An arginine near the start of the target chain, long and positively charged, sat amid the binding site studied here. The target was the CRISPR-associated endoribonuclease Cas2 from Rhabdonatronobacter sediminivivens, and the binder was a nanobody. Every complex described was a computed structure, and every effect on binding was judged by computation rather than measured.

Target sequence: MAQRLLHVICYDISASRIRGRVAARLEARGVRVQRSVYELWLTTAQARRLGKELSGMLAPGDSLRIYPLSNRSLDRVQTKGPGLAPRALGDVLLF

Starting nanobody: QVQLVESGGGLVQAGGSLRLSCAASGRGFRAYDMGWFRQAQGKEREFVATIDFFDSSAYYTNSVKGRFTISRDDATNTVYLQMNSLKPEDTAIYYCAAIRPSGPRPATKPGDYDYWGQGTQVTVSS

Folding the sequences together gives this model.
Amino acid sequence: MAQRLLHVICYDISASRIRGRVAARLEARGVRVQRSVYELWLTTAQARRLGKELSGMLAPGDSLRIYPLSNRSLDRVQTKGPGLAPRALGDVLLF
Amino acid sequence: QVQLVESGGGLVQAGGSLRLSCAASGRGFRAYDMGWFRQAQGKEREFVATIDFFDSSAYYTNSVKGRFTISRDDATNTVYLQMNSLKPEDTAIYYCAAIRPSGPRPATKPGDYDYWGQGTQVTVSS
Repeated sequence: MAQRLLHVICYDISASRIRGRVAARLEARGVRVQRSVYELWLTTAQARRLGKELSGMLAPGDSLRIYPLSNRSLDRVQTKGPGLAPRALGDVLLF
Repeated sequence: QVQLVESGGGLVQAGGSLRLSCAASGRGFRAYDMGWFRQAQGKEREFVATIDFFDSSAYYTNSVKGRFTISRDDATNTVYLQMNSLKPEDTAIYYCAAIRPSGPRPATKPGDYDYWGQGTQVTVSS
């Protein structure tokens, strides 16, 4: 079975409706760590499928980035400041 | 916070089949890897199978591979364990478990899982 890496998913989406749909898709499966930043444990193949799916939702001028983190890089991540409120599955989150 | 309830256990003769169900209540089922564990009398709880949250990829302990099939239905928040070619050594209490993915490998230890059902008894007679 292929191993997972933590993927950091960041977007910059202008239209509120599209932004809400992308956020809802990521919220259903992942952890929101900042307003437009999510983390998911995915294989490379799963991350490619997610990227294709989300890219199909974007309008011109919108952007999406997906960064895979190696285990070594993950150990070196720094976290400063308060996090977002804990997100239980099923919570409704709006920005 | 998810609640899990197993059903479908019972008494069956060797060579027979059973299908276990695990109903999950609460929202966000799609973010969980789901697993089945079992505990025979006098033994520690052991891993049986897990199913991936994203694409339903499955991983099995060697002794059940080819005989058991884990599946999930995200529309009904239900996980299944289809058990075929049952053997007396499959006799155990079967537990459904859930965890949000947190590492590179499938979670296969009981201590890895955050949420547990109460279990359903499976007894396989010779």

Residues were numbered sequentially along each chain, with no antibody numbering scheme. That arginine, the target's R4, formed salt bridges with the binder's D33 in CDR1 and D52 in CDR2. The binder's F53 and F54 lay against the target's R29 and L42, while CDR3 reached the target's W41 and first few residues. Each mutant carried substitutions in the nanobody and was compared with the best design up to that point, the current lead.

## Mutant 1: D33W/P101V

Judged against the starting design, the D33W/P101V mutant's predicted hold on the target was far looser. The binder's D33 had paired with the target's R4, and P101 in CDR3 had rested against the target's R4 and W41. The mutant could not be placed reliably. Tryptophan removes the negative charge and valine frees the backbone from proline's ring, so either could have been responsible.

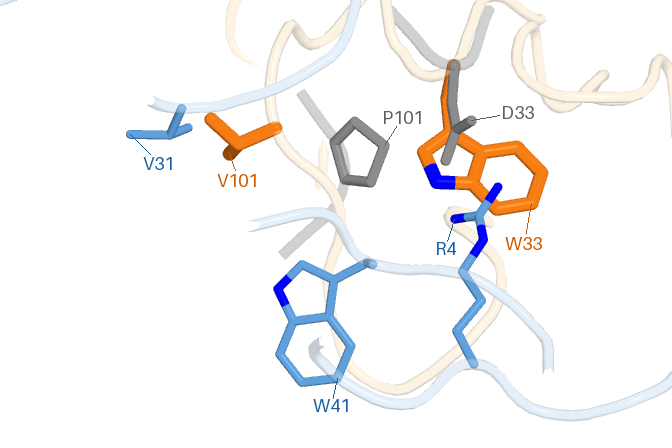
D33W/P101V laid onto the earlier design's pose near the target's R4, V31 and W41, with old side chains gray, new ones orange and target residues blue. Each close-up shows one of several predicted models, with close polar atoms joined by dashes; the discussion ignores those that don't recur across predictions.

## Mutant 2: D52E/P101L

With D52E/P101L, predicted binding suffered greatly. The binder's D52 had both formed a salt bridge with the target's R4 and hydrogen bonded to its Q46. Glutamate keeps the charge but carries it farther out, which may not suit two partners at once. However, no trustworthy complex emerged, and the proline had changed too.

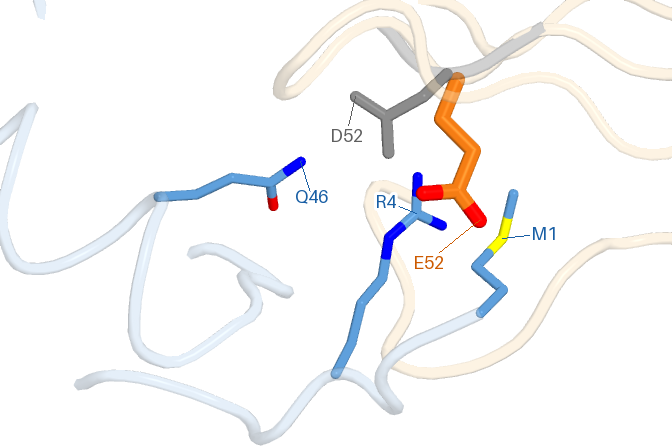
D52E, with the mutant laid onto the earlier design's pose, beside the target's M1, R4 and Q46.

## Mutant 3: R30G/S57G/P101T

The R30G/S57G/P101T mutant's computed binding was much weaker than the current lead's. R30 in CDR1 had only grazed the target's A28 and R29, and S57 in CDR2 its M1, so P101 was the one substantial contact replaced. The mutant's position was uncertain. Adding two glycines and removing a proline may have made the loops too flexible.

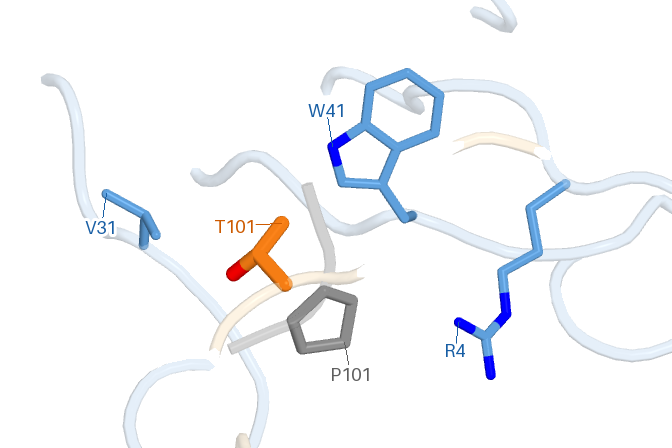
P101T beside the target's R4, V31 and W41.

## Mutant 4: D114P

Relative to the current lead, D114P was predicted to hold the target more firmly. Neither aspartate nor proline at this CDR3 position made a lasting contact with the target, so the contacts did not explain the gain. Proline may have steadied the loop's shape. D114P was carried forward in the new lead.

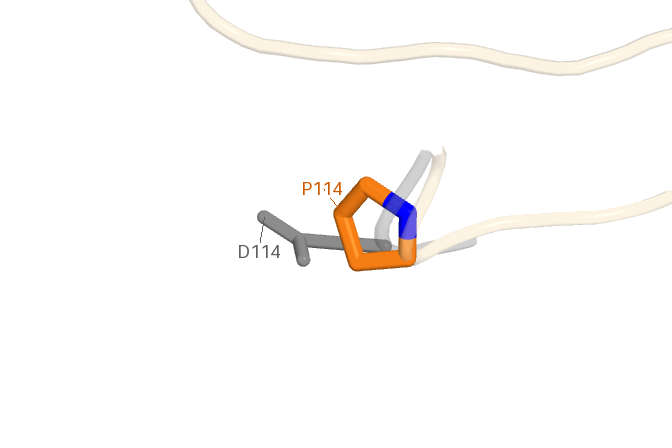
D114P, with no target residue close enough to be drawn.

## Mutant 5: P101W

For P101W, modelled binding deteriorated sharply. The proline's contacts with the target's R4 and W41 gave way to a complex too uncertain to interpret. This substitution came alone, so changing position 101 was enough to do the damage. Since mutants with valine, leucine and threonine had also fared badly, the likelier inference was a need for proline's compact, rigid ring, rather than a problem with bulk alone.

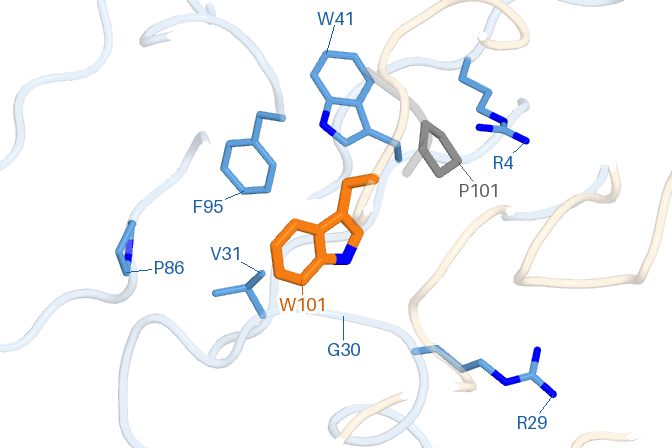
P101W among target residues including R4, R29, V31 and W41.

## Mutant 6: D33E

The expected binding of D33E was weaker than that of the current lead. Glutamate kept the salt bridge to the target's R4, but the binder's F53 lost touch with that arginine, and P101 with both R4 and the target's W41. One extra methylene apparently preserved the charge pair at the expense of the packing around it.

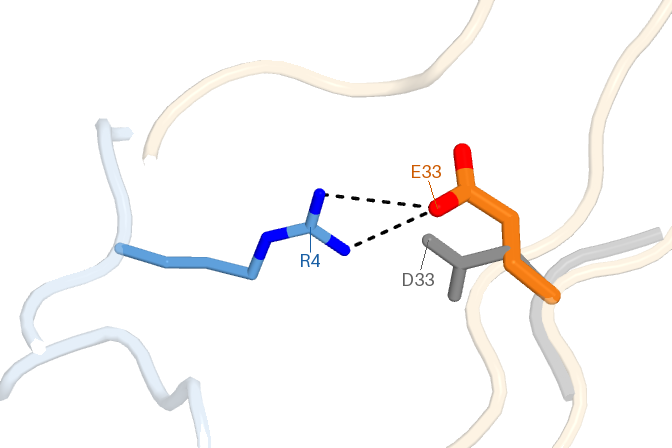
D33E beside the target's R4.

## Mutant 7: P101L/S102G/R105K

Against the current lead, the computed grip of P101L/S102G/R105K was far looser. In CDR3, S102 had just brushed the target's W41, and R105 its Q3. No dependable arrangement was found for the mutant. Loss of P101 was again a plausible cause, although the other two substitutions could not be cleared.

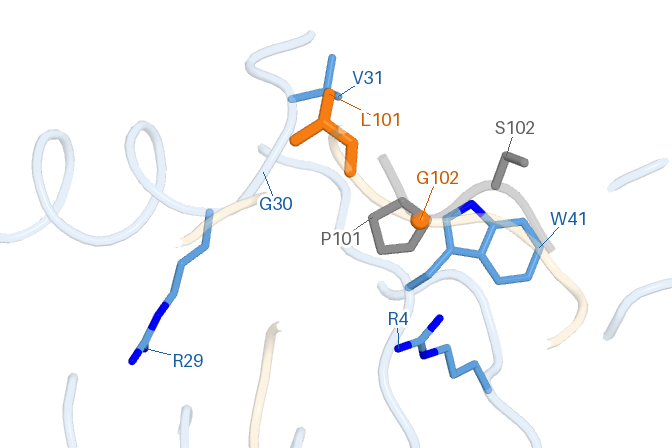
P101L and S102G, laid onto the earlier design's pose, near the target's R4, R29, V31 and W41.

## Mutant 8: D52G/F54V/Y59M

With D52G/F54V/Y59M, all in CDR2, predicted binding fell steeply. Glycine gave up D52's bonds to the target's R4 and Q46. F54 had covered the target's R29, L42, Q46 and L50, whereas the smaller valine only skimmed Q46 and R49. Methionine did not keep Y59's contact with the target's M1.

The nanobody moved, and its F53 left the target's R4, R29 and L42. New hydrogen bonds, from the binder's F53 backbone to the target's Q46 and from R100 to the target's E27 backbone, evidently did not compensate.

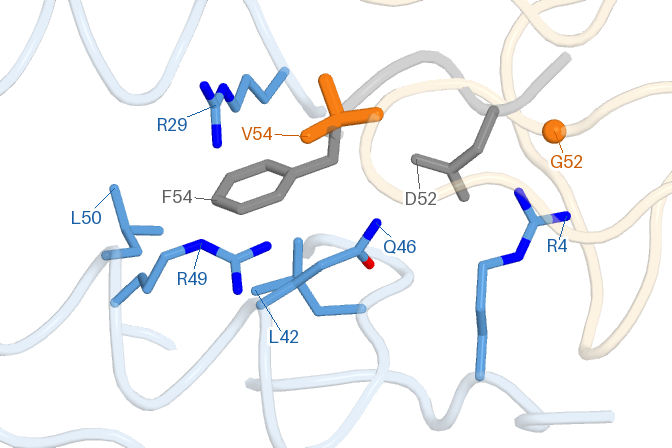
F54V and D52G near the target's R4, R29, L42, Q46, R49 and L50.

## Mutant 9: R30M/F53L/P104K

Modelled binding for R30M/F53L/P104K was much weaker than for the current lead. F53 had spanned the target's R4, R29 and L42, but leucine kept only R29, adding a backbone hydrogen bond to it. P104 in CDR3 had lain against the target's Q3 and W41 and shared a backbone hydrogen bond with R4; lysine merely grazed Q3 and R4. The binder's M30 found no regular partner.

As the nanobody repositioned, its D74 paired with the target's R29, but P101 left the target's R4 and R105 came close to it. That meeting of positive charges probably added to the cost of the lost packing.

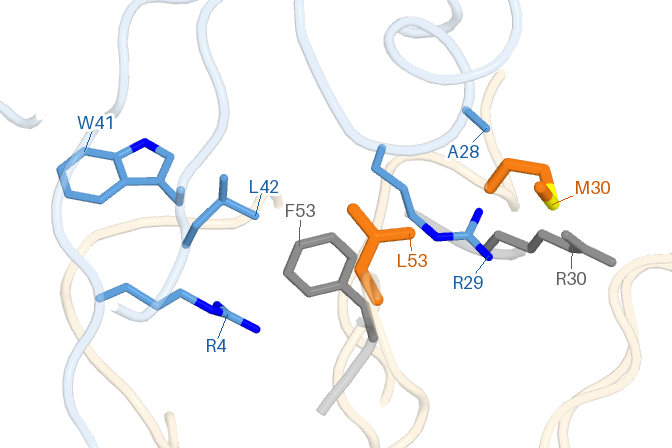
F53L and R30M near the target's R4, A28, R29, W41 and L42.

## Mutant 10: F53W/Y59P/S102R

The F53W/Y59P/S102R mutant was predicted to hold the target far more loosely than the current lead, and its placement was unreliable. Tryptophan may have crowded F53's space among the target's R4, R29 and L42. Alternatively, proline may have distorted the backbone where Y59 had met the target's M1, or arginine near the target's W41 may have been unwelcome at an already positive site.

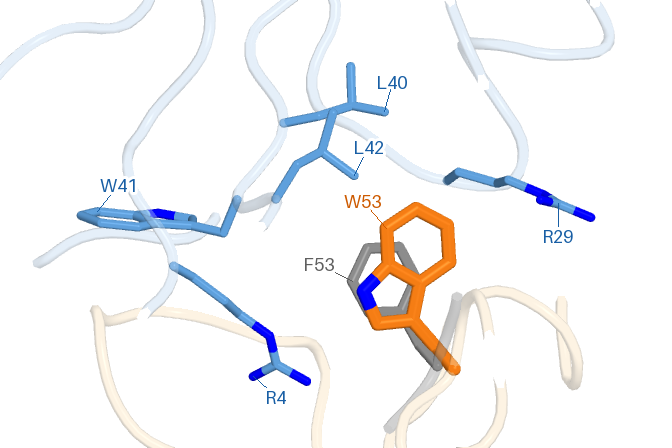
F53W among the target's R4, R29, L40, W41 and L42.

## Mutant 11: F53Y/R105Y

With F53Y/R105Y, computed binding improved. Y53 kept the ring against the target's R4 and R29 and added a hydrogen bond to the backbone of its W41, the kind of bond a tyrosine hydroxyl makes possible. Y105 settled against the target's Q3, which arginine had scarcely reached, and removed a positive charge. Position 53 lost contact with the target's L42, and P101 with its R4. Either tyrosine could have supplied the gain, and both entered the new lead.

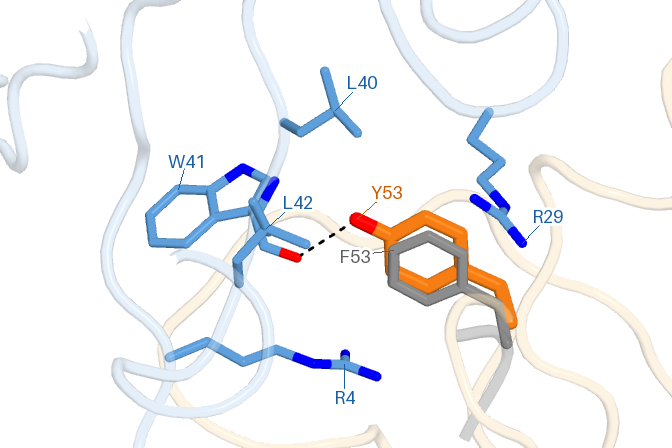
F53Y among the target's R4, R29, L40, W41 and L42.

## Mutant 12: S57Q/Y59I/S102T

The predicted binding of S57Q/Y59I/S102T was stronger than the current lead's. Q57 lightly touched the target's Q46, where serine had no consistent partner. I59 kept the contact with the target's M1, a reasonable pairing of hydrophobic side chains, and T102 brushed the target's L89 as well as W41. These small differences did not clearly explain the gain. All three substitutions were carried forward.

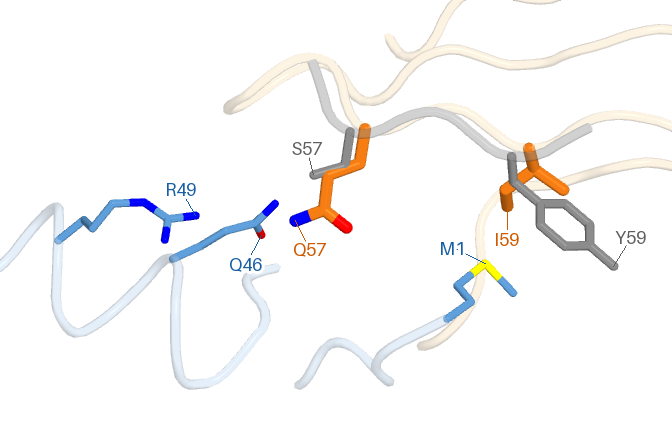
Y59I and S57Q near the target's M1, Q46 and R49.

## Mutant 13: D33R/Y53L/P101R

Compared with the current lead, D33R/Y53L/P101R had a far looser modelled hold, with no credible placement. Arginine at 33 replaced an attraction to the target's R4 with a likely repulsion. Leucine lacked Y53's ring and hydroxyl, and a second arginine replaced the proline beside the target's W41. Any of these might have sufficed.

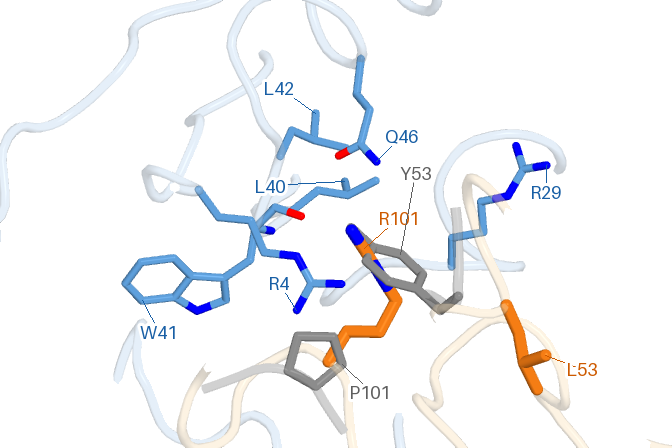
P101R and Y53L, laid onto the earlier design's pose, near the target's R4, R29, W41 and L42.

## Mutant 14: A31T/I59Y/P106I

For A31T/I59Y/P106I, expected binding dropped greatly. T31 in CDR1 still met the target's R29, Y59 still met its M1, and I106 in CDR3 kept proline's contact with M1 while adding R4. The binder's R30 and D74 also gained the target's R29, and F54 its L40. The contacts therefore did not account for the loss, though removing P106 may have loosened CDR3.

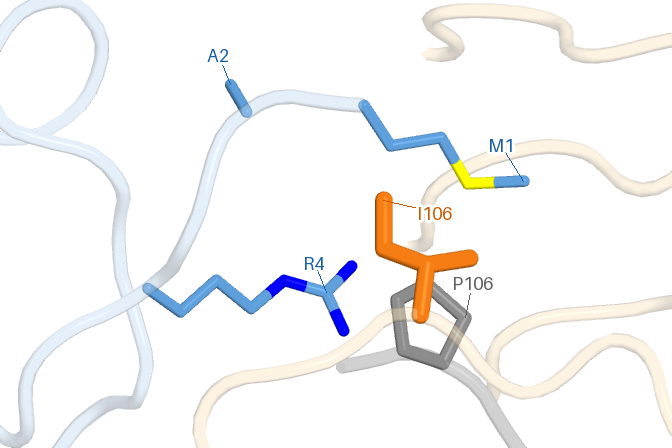
P106I beside the target's M1, A2 and R4.

## Mutant 15: T102D/G103Y

Computed binding of T102D/G103Y was much weaker than that of the current lead. D102 pressed against the target's W41, which threonine had only brushed, while Y103 kept glycine's faint contact with the target's R4 but not with W41. The nanobody shifted: its Y53 backbone and D74 bonded to the target's R29, and Y105 reached R4, but A31 left R29 and D55 left the target's Q46. Replacing glycine may have reshaped CDR3, although neither substitution was tested alone.

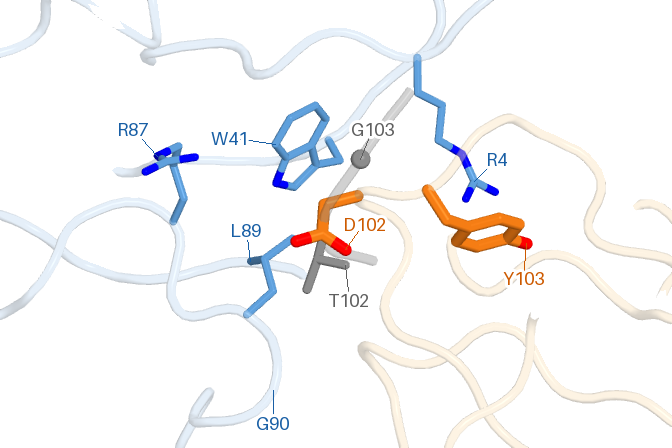
T102D and G103Y near the target's R4, W41, R87 and L89.

## Mutant 16: D55Q/R100Y/P104H

The predicted hold of D55Q/R100Y/P104H was far looser than the current lead's. D55 in CDR2 had hydrogen bonded to the target's Q46 and paired with its R49; neutral glutamine kept neither. In CDR3, Y100 exchanged slight contacts with the target's G30 and V31 for one with L94. H104 retained a backbone hydrogen bond to the target's R4 but lost Q3 and W41.

In the displaced complex, the binder's D52 and Y53 lost the target's R4, and P101 its W41. New contacts from the binder's F54, S56 and D74 apparently could not replace these.

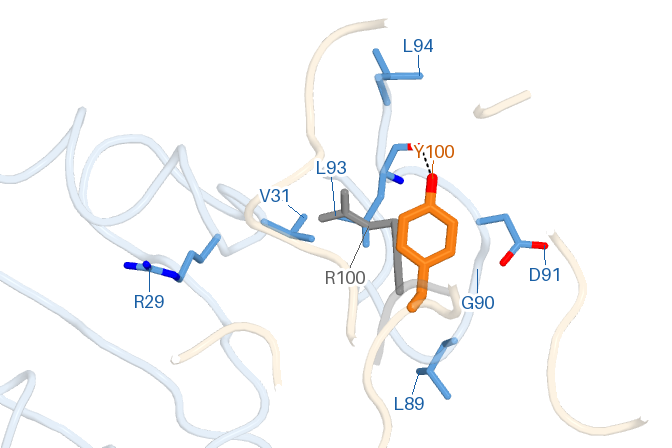
R100Y near target residues including R29, V31, L89 and L94.

## Mutant 17: A31S/Y53F/G103D

With A31S/Y53F/G103D, modelled binding suffered heavily, and the complex was too uncertain to read. Serine put a polar group where A31 had met the target's R29, and phenylalanine gave up the hydrogen bond to the target's W41 backbone. Because earlier leads had tolerated F53, suspicion fell more on A31S or on the loss of G103 beside the target's R4 and W41.

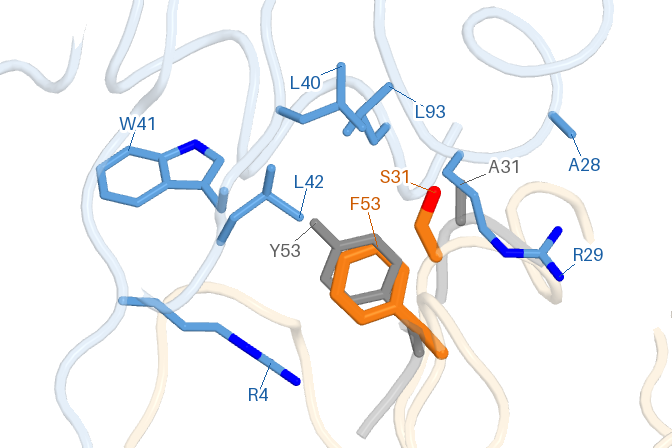
Y53F and A31S near the target's R4, A28, R29, W41 and L42.

## Mutant 18: F54L/I59Y/P106I

The expected binding of F54L/I59Y/P106I was much weaker than the current lead's. Leucine kept F54's contacts with the target's L42 and Q46 but not R29 or L50, suggesting that it covered too little of this patch. Y59 and I106 both still met the target's M1, and the binder's D74 paired with R29. Since I59Y/P106I had also appeared in mutant 14, F54L could not take the blame alone.

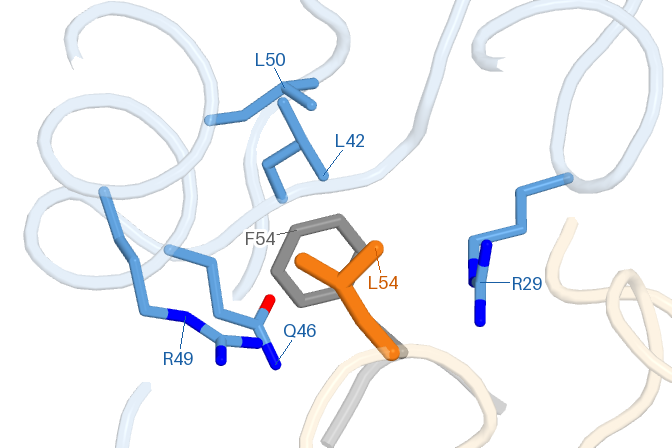
F54L beside the target's R29, L42, Q46, R49 and L50.

## What the predictions favored

The best design overall was mutant 12, carrying F53Y/S57Q/Y59I/S102T/R105Y/D114P. Its complex was modelled with confidence, and its predicted binding was far better than that of the starting nanobody.

Final sequence: QVQLVESGGGLVQAGGSLRLSCAASGRGFRAYDMGWFRQAQGKEREFVATIDYFDSQAIYTNSVKGRFTISRDDATNTVYLQMNSLKPEDTAIYYCAAIRPTGPYPATKPGDYPYWGQGTQVTVSS

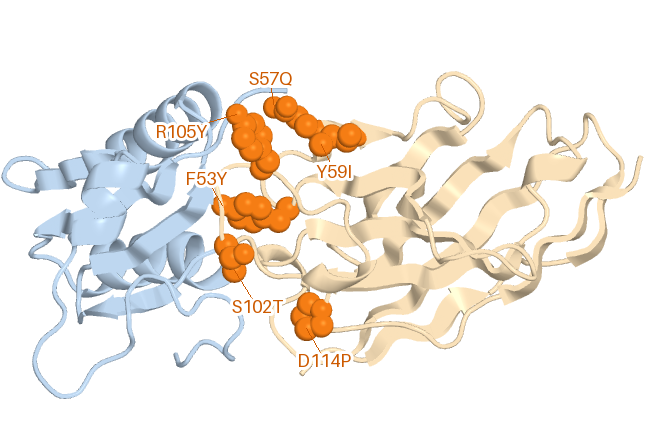
The whole final complex, with the target pale blue, the binder pale orange and side chains that differ from the start as orange spheres.

The predictions favored short acidic side chains facing the target's arginines: D33 and D52 for R4, and D55 for R49, with the latter two also bonding to the target's Q46. They favored aromatic rings beside these, with F54 across the target's R29, L42, Q46 and L50, and Y53 against R4 and R29 while bonding to the W41 backbone. In CDR3, they favored prolines at 101, 104 and 106 along the target's W41, Q3 and M1, glycine at 103, tyrosine at 105 and, away from the interface, proline at 114. A small A31 met the target's R29, and a hydrophobic I59 its M1. Of these preferences, only those at 33, 101 and 114 were tested by single substitutions.

The predictions argued against replacing the CDR3 prolines, lengthening or removing the acids, shrinking the aromatic rings and bringing positive charge near the target's R4. Extra contacts were no guarantee of improvement: the salt bridge from the binder's D74 to the target's R29 appeared only in mutants predicted to bind far worse.